# Editing an antibody Fv against prefoldin subunit 4

The target is prefoldin subunit 4 from *Bursaphelenchus*: MSKEYKKSVSPEDQAQINEFAREHKCLVDLKGEYKNLEKEKANYDDASDELLILDETDGPFAYKFGESFIYLEHDEVTEKLEVASSACEKRMEVYKTQIDQATKRRDQLKEQLRSKFGDNIGLDDDDDS

The starting design is an antibody Fv: VH: EVQLQESGAELMKPGASVKISCKATGYTDDDDFTEWIKQRPGHSLEWIGEIIRPLNIIYYNEKVKGKVTFTADASSNTAYMQLSSLTSEDSAVYYCARGKDGENYWGQGTTLTVSS VL: DIELTQSPATLSVTPGDSVSLSCRASQSVGNRLHWYQQKSHESPRLLIKYASISQSGIPSRFSGSGSGTDFTLSINSVETEDFGVYFCQQIMGFHSTFGGGTKLDIK

Predicted starting complex, target first:
Amino acid sequence: MSKEYKKSVSPEDQAQINEFAREHKCLVDLKGEYKNLEKEKANYDDASDELLILDETDGPFAYKFGESFIYLEHDEVTEKLEVASSACEKRMEVYKTQIDQATKRRDQLKEQLRSKFGDNIGLDDDDDS
Amino acid sequence: EVQLQESGAELMKPGASVKISCKATGYTDDDDFTEWIKQRPGHSLEWIGEIIRPLNIIYYNEKVKGKVTFTADASSNTAYMQLSSLTSEDSAVYYCARGKDGENYWGQGTTLTVSS
Amino acid sequence: DIELTQSPATLSVTPGDSVSLSCRASQSVGNRLHWYQQKSHESPRLLIKYASISQSGIPSRFSGSGSGTDFTLSINSVETEDFGVYFCQQIMGFHSTFGGGTKLDIK
Repeated sequence: MSKEYKKSVSPEDQAQINEFAREHKCLVDLKGEYKNLEKEKANYDDASDELLILDETDGPFAYKFGESFIYLEHDEVTEKLEVASSACEKRMEVYKTQIDQATKRRDQLKEQLRSKFGDNIGLDDDDDS
Repeated sequence: EVQLQESGAELMKPGASVKISCKATGYTDDDDFTEWIKQRPGHSLEWIGEIIRPLNIIYYNEKVKGKVTFTADASSNTAYMQLSSLTSEDSAVYYCARGKDGENYWGQGTTLTVSS
Repeated sequence: DIELTQSPATLSVTPGDSVSLSCRASQSVGNRLHWYQQKSHESPRLLIKYASISQSGIPSRFSGSGSGTDFTLSINSVETEDFGVYFCQQIMGFHSTFGGGTKLDIK
């Protein structure tokens, strides 16, 4: 059953609702990508920390390369992990910028729609997800 | 591992209705987005519409208004698309695509054939 | 609806060549454009989100660029497994739309 609103919704108002929904979907998606990169970076950083306590003679060490592994010396693996972690961080900065921009636009639209329709519009979202 | 499984191929008569399913395994269906896409043989992809579950909003392509209905069953983690008043122009492969945790997943496609 | 025009319609290349595929939107879509690869008898595979963000598991030879109305998918050193049809999709407008596709044929 569709919701009934006391105040009629103009085509312009419907366009704003549509844009809000699009921005929200993009935000959820971008935040998910950011979280995935955080996990990937943490894995690289954890591996680097493990290497700090290993002797250079404990190698050679397996390093994932595509679908295969190659064996590298202690300092070679350490360097590759640092490069991978830095690449993740650079990508995370791109997502952060896009998340900030999309958040501003979504919140602007939410405020405009609430000022027109009050709480009747049902645009609450769960940012915790 | 997340997978989307669509219902099997359908052979239908003109004027009938069909309900295509898209079941997700490997995640809960909480706060996801489901898109439906049509592809006729030798043609490009055609967006049918989507359900934006966090906002409880459904969009349909203007071309399919009155023909298509989206529903979902949370207990079975399954999204549905119903096509009514079938014609030969509805013969196509229908894909569902769902987003979760920054990832996008596509079903294998459901081939619908509407006989003359 | 926002119309996406992809060019060229077909592109034939030798493995090792580098290519660029174009997608042009009838009005600005910002960065809200995705790229897909579809091989014969398969579902589309998402390559690039938001114009430039490569998806997990996508070879580094694929990259995307552009914003607004003009977008490019680049493939450096094409491999034989890259043949298929490539689609762009915009998610800015009220209704999402796909381009007509570019078929990449490998010689």

The site centers on a target helix running through N18, A21, R22, E23, K25, C26, D29 and L30, with Y95 and Q98 on another helical stretch. At the start, heavy-chain glutamates pair with target R22 and K25, while basic light-chain residues meet target E23, D29 and E33.

Numbering is sequential along each chain, and binder residues are marked heavy or light. Every structure and outcome here is computed, with no experimental confirmation.

## Heavy F33→L and light Q55→A

Heavy F33→L with light Q55→A is predicted to weaken binding greatly relative to the start. Heavy F33, in CDR-H1, rests against target K25 and V28, while light Q55 only grazes target E33. The variant cannot be placed reliably, so its contacts are unknown. Losing the broad aromatic face is a plausible cause, but the edits are not separated.

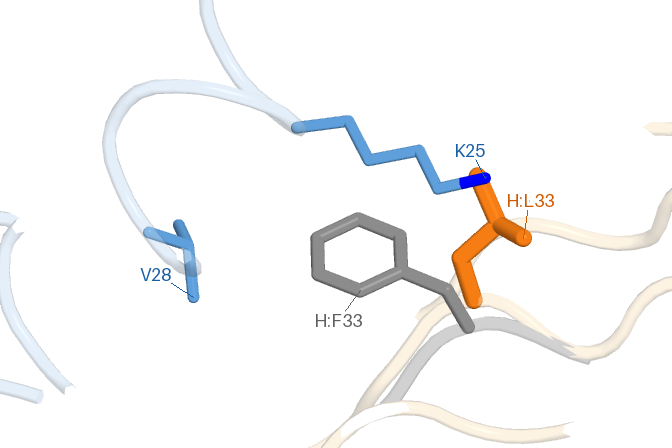
Heavy F33→L laid onto the earlier pose, with the old side chain gray, the new one orange, and target K25 and V28 blue. Here and below, any dashes link polar atoms that lie close in one sampled model; some don't hold up in repeat predictions, and the text doesn't count them.

## Heavy I57→T and light N31→F

Heavy I57→T and light N31→F are expected to make the Fv a stronger binder than the start. In CDR-L1, light N31 hydrogen-bonds to target Q98; the phenylalanine instead spans target C26, L30, Q98 and Q101, a partly nonpolar patch that suits a ring. In CDR-H2, heavy T57 settles against target I17, which the isoleucine only brushed.

The pose shifts, and the salt bridges to target K25 break. Either edit could drive the gain, and both carry forward as the current lead.

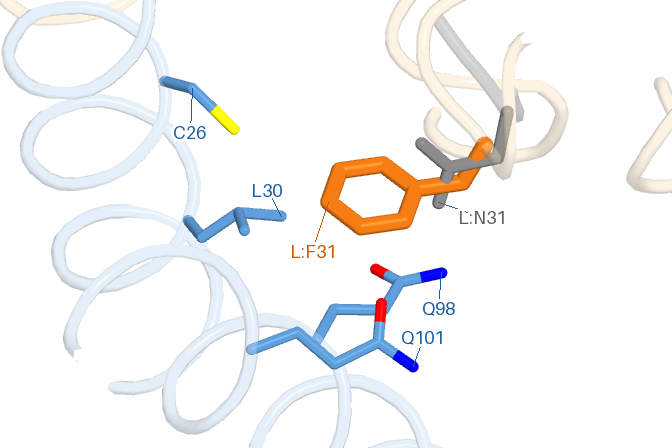
Light N31→F with target C26, L30, Q98 and Q101.

## Light R32→A and light I91→Y

With light R32→A and light I91→Y, predicted recognition is far poorer than in the current lead. Alanine removes the salt bridge from light R32 to target E23 and finds no stable partner. Light Y91, in CDR-L3, makes fuller contact with target R22 than isoleucine did. The lost charge pair is the likely cost, though the added bulk could contribute.

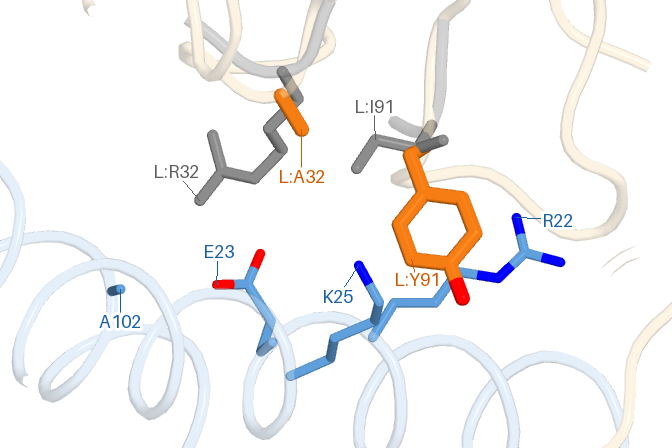
Light I91→Y and R32→A with target R22, E23, K25 and A102.

## Light I91→D and light G93→E

The design with light I91→D and light G93→E is modelled to bind less tightly than the current lead. Acids near target R22 look attractive, yet neither forms a salt bridge with it. Light D91 lies against the arginine, and light E93 keeps the backbone hydrogen bond that glycine already made. These charges may give up contact with water for little return.

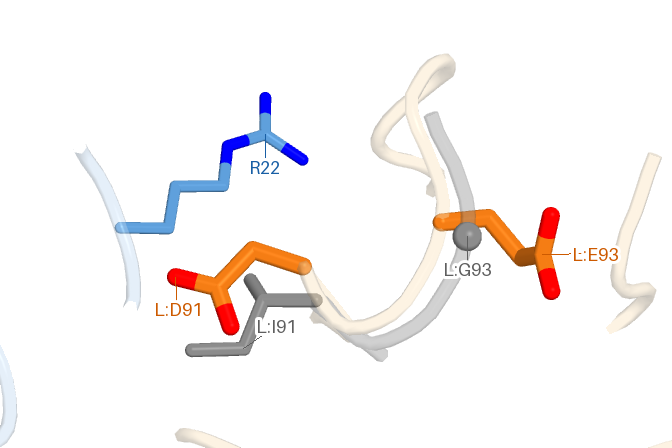
Light I91→D and G93→E with target R22.

## Heavy I58→T and light R32→V

Heavy I58→T with light R32→V is a large predicted step back from the current lead. Heavy I58 only skims target Q14, whereas light R32 pairs with target E23, which valine cannot do. No reliable pose emerges, but another steep loss on replacing this arginine suggests that its salt bridge matters.

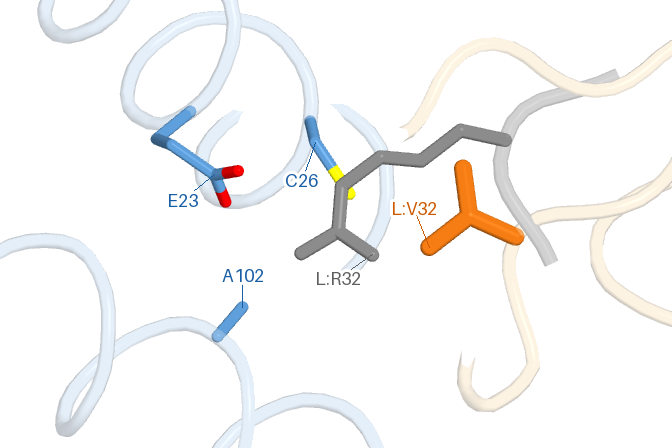
Light R32→V with target E23, C26 and A102.

## Heavy T57→Y

Heavy T57→Y leaves predicted binding about where the current lead has it. Tyrosine keeps the contact with target I17, extends to N18 and A21, and hydrogen-bonds to N18. The pose also shifts, drawing heavy L55 off target I17 and putting heavy E103 near the like-charged target E33. These effects may cancel, and threonine stays.

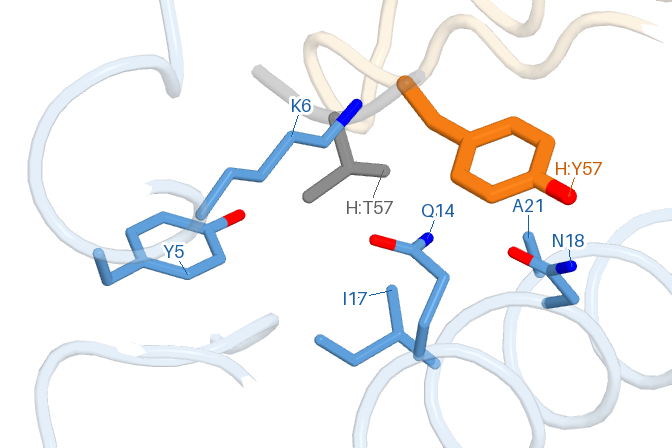
Heavy T57→Y with target Q14, I17, N18 and A21.

## Heavy D101→N and light I91→A

Heavy D101→N and light I91→A are expected to yield a binder about as potent as the current lead. Both positions are marginal before and after: heavy 101, in CDR-H3, near target D29, and light 91 near target R22. A shifted pose restores the salt bridges to target K25 with no net benefit, so neither edit is kept.

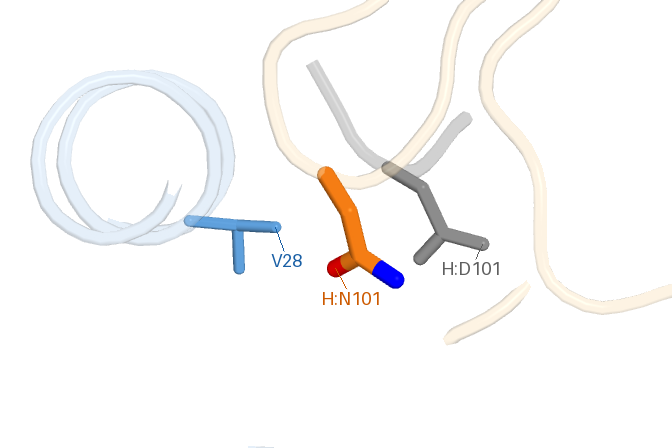
Heavy D101→N with target V28.

## Heavy L55→N and light F31→R

With heavy L55→N and light F31→R, computed recognition falls far below that of the current lead. Heavy L55, in CDR-H2, sits against nonpolar target I17, A21 and L123, but asparagine merely grazes target D124. Light R31 gives up the ring's packing and scarcely reaches target Q98. The pose moves, plausibly because both chains lose a hydrophobic foothold at once.

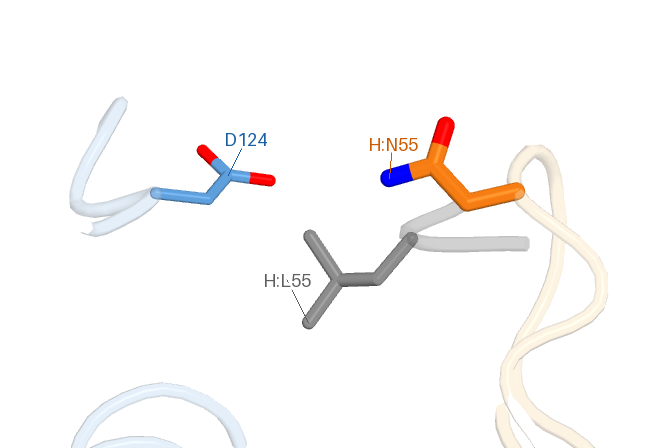
Heavy L55→N with target D124, the old binder laid onto the new pose.

## Heavy G99→F

The heavy G99→F design is predicted to bind more tightly than the current lead. Glycine at this CDR-H3 position hardly meets target K25, while phenylalanine packs against it, probably using the lysine's long hydrocarbon stem. Hydrogen bonds also appear from heavy T57 to target N18 and from the light H95 backbone to target R22, although heavy G102 loses its bond to target D29. This lone edit earns the credit and joins the lead.

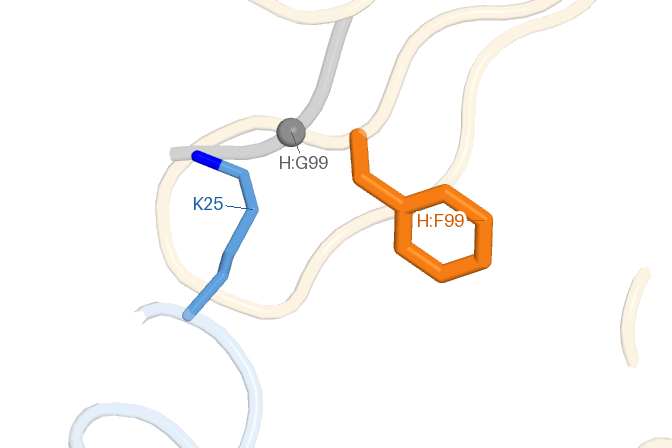
Heavy G99→F with target K25.

## Heavy L55→Y and light I53→M

Heavy L55→Y with light I53→M is a predicted improvement on the current lead. In that lead, heavy L55 only brushes target M1 and I17. Tyrosine covers target I17, A21 and L123 and hydrogen-bonds to the D124 backbone, suiting a nonpolar patch with a polar rim. In CDR-L2, flexible light M53 retains target E33 and Y95 and adds L30. Both edits carry forward, with their shares of the gain unresolved.

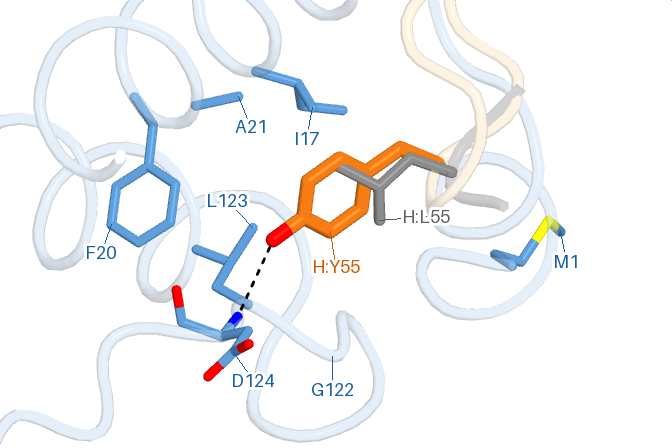
Heavy L55→Y with target I17, A21, L123 and D124.

## Light Y50→D and light M92→Q

Light Y50→D and light M92→Q sharply weaken predicted binding relative to the current lead. Light Y50, in CDR-L2, lies against target C26 and D29 and hydrogen-bonds to the latter. Aspartate reaches target Y95 but places a negative charge beside D29, and the pose shifts. Repulsion and lost packing probably matter more than the faint contact with target R22 that light Q92 gives up.

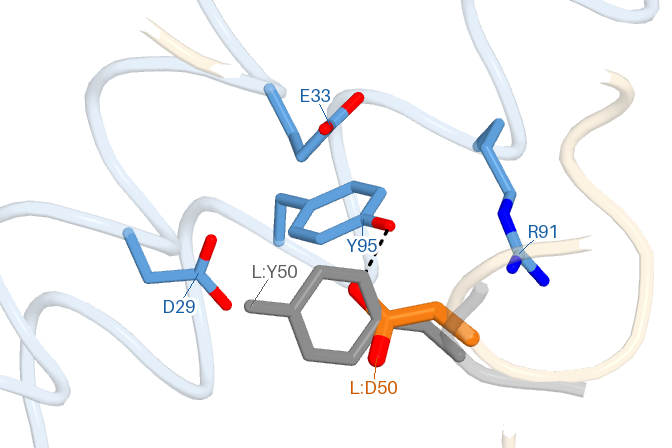
Light Y50→D with target D29, E33, R91 and Y95, the old binder laid onto the new pose.

## Heavy Y59→G and heavy G102→N

Heavy Y59→G and heavy G102→N are expected to leave potency level with the current lead. Removing the CDR-H2 ring loses packing against target A15, while the new CDR-H3 asparagine gains contact with target D29. This may be an even trade, or neither position may matter much. The lead is unchanged.

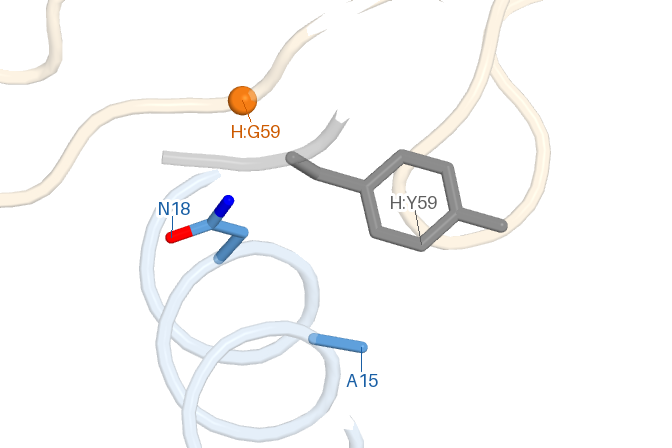
Heavy Y59→G with target A15 and N18.

## Heavy F99→L and light F31→Y

With heavy F99→L and light F31→Y, modelled recognition is much poorer than in the current lead. Heavy L99 still meets target K25 and adds D29. Light Y31, in a shifted pose, keeps target Q98 but loses C26 and L30. The added hydroxyl may fit that nonpolar patch badly, though the heavy edit cannot be cleared of blame.

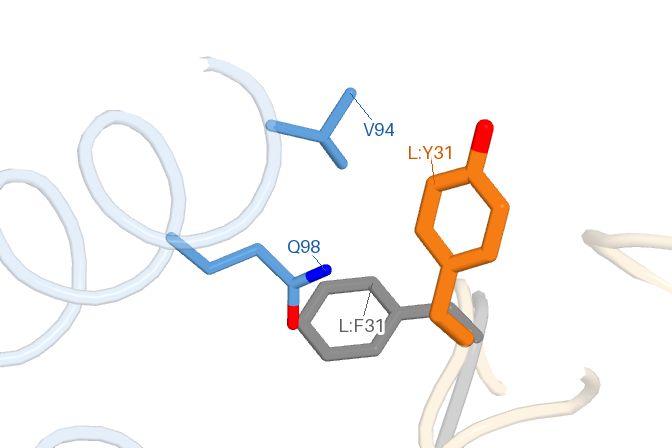
Light F31→Y with target V94 and Q98, the old binder laid onto the new pose.

## Heavy Y55→I and heavy T57→L

The design with heavy Y55→I and heavy T57→L is computed to bind less tightly than the current lead. The shorter heavy I55 holds no lasting contact, losing the tyrosine's packing and its bond to target D124. Heavy L57 touches target Q14, I17 and N18, but lacks threonine's hydroxyl for bonding to N18. Hydrophobicity alone seems insufficient here.

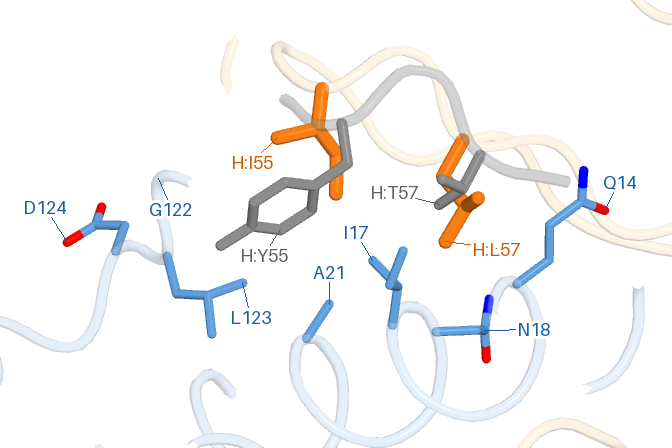
Heavy Y55→I and T57→L with target Q14, I17, N18, A21, L123 and D124.

## Heavy Y55→R and heavy F99→Q

Heavy Y55→R with heavy F99→Q brings essentially no predicted change from the current lead. Heavy Q99 preserves packing against target K25, suggesting that a ring is optional there. Heavy R55 only skims target I121, G122 and L123, and the contacts do not explain why losing the tyrosine is tolerated. Neither edit is kept.

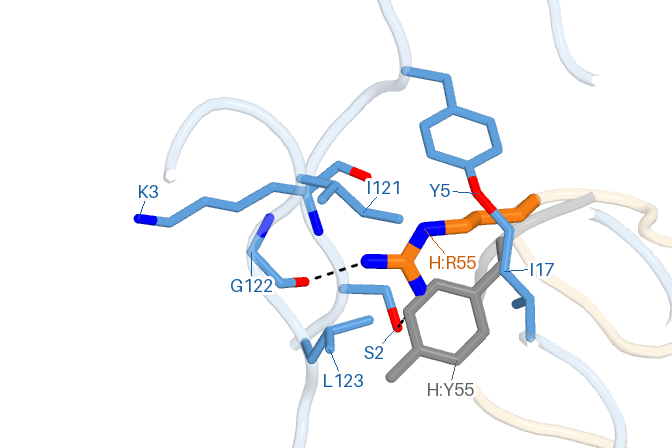
Heavy Y55→R with target I17, I121, G122 and L123.

## The final design

The best design combines heavy L55→Y, I57→T and G99→F with light N31→F and I53→M. It is predicted to bind far better than the start, with a confidently modelled interface.

Its sequence is: VH: EVQLQESGAELMKPGASVKISCKATGYTDDDDFTEWIKQRPGHSLEWIGEIIRPYNTIYYNEKVKGKVTFTADASSNTAYMQLSSLTSEDSAVYYCARFKDGENYWGQGTTLTVSS VL: DIELTQSPATLSVTPGDSVSLSCRASQSVGFRLHWYQQKSHESPRLLIKYASMSQSGIPSRFSGSGSGTDFTLSINSVETEDFGVYFCQQIMGFHSTFGGGTKLDIK

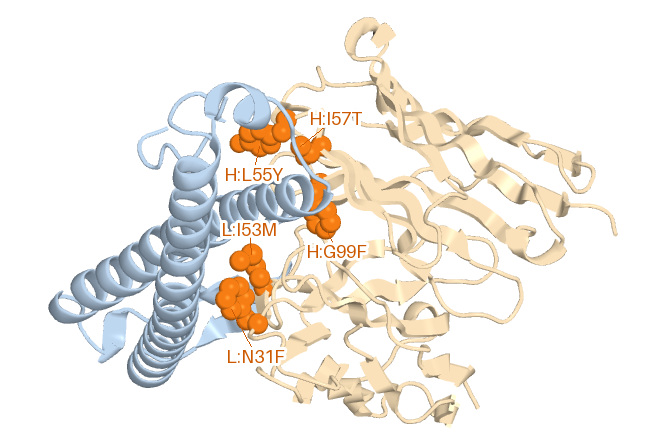
The final complex, with the target pale blue, the binder pale orange, and side chains that differ from the start as orange spheres.

## What this target wants

On the light chain, the predictions favor phenylalanine at 31 against target C26 and L30, arginine at 32 opposite target E23, and tyrosine at 50 beside target D29. Methionine fits at light 53, and the CDR-L3 backbone joins heavy E50 in holding target R22.

On the heavy chain, they favor a side chain at 99 that reaches target K25, the only gain traced to a single edit. Tyrosine at heavy 55 and threonine at heavy 57 combine packing with hydrogen bonds, although heavy Y57, or heavy R55 together with Q99, does about as well.

The cautions all come from paired edits. The predictions argue against acids at light 50 or at light 91 and 93, polar replacements for light F31, removing the charge of light R32, shrinking heavy F33, and asparagine or isoleucine at heavy 55.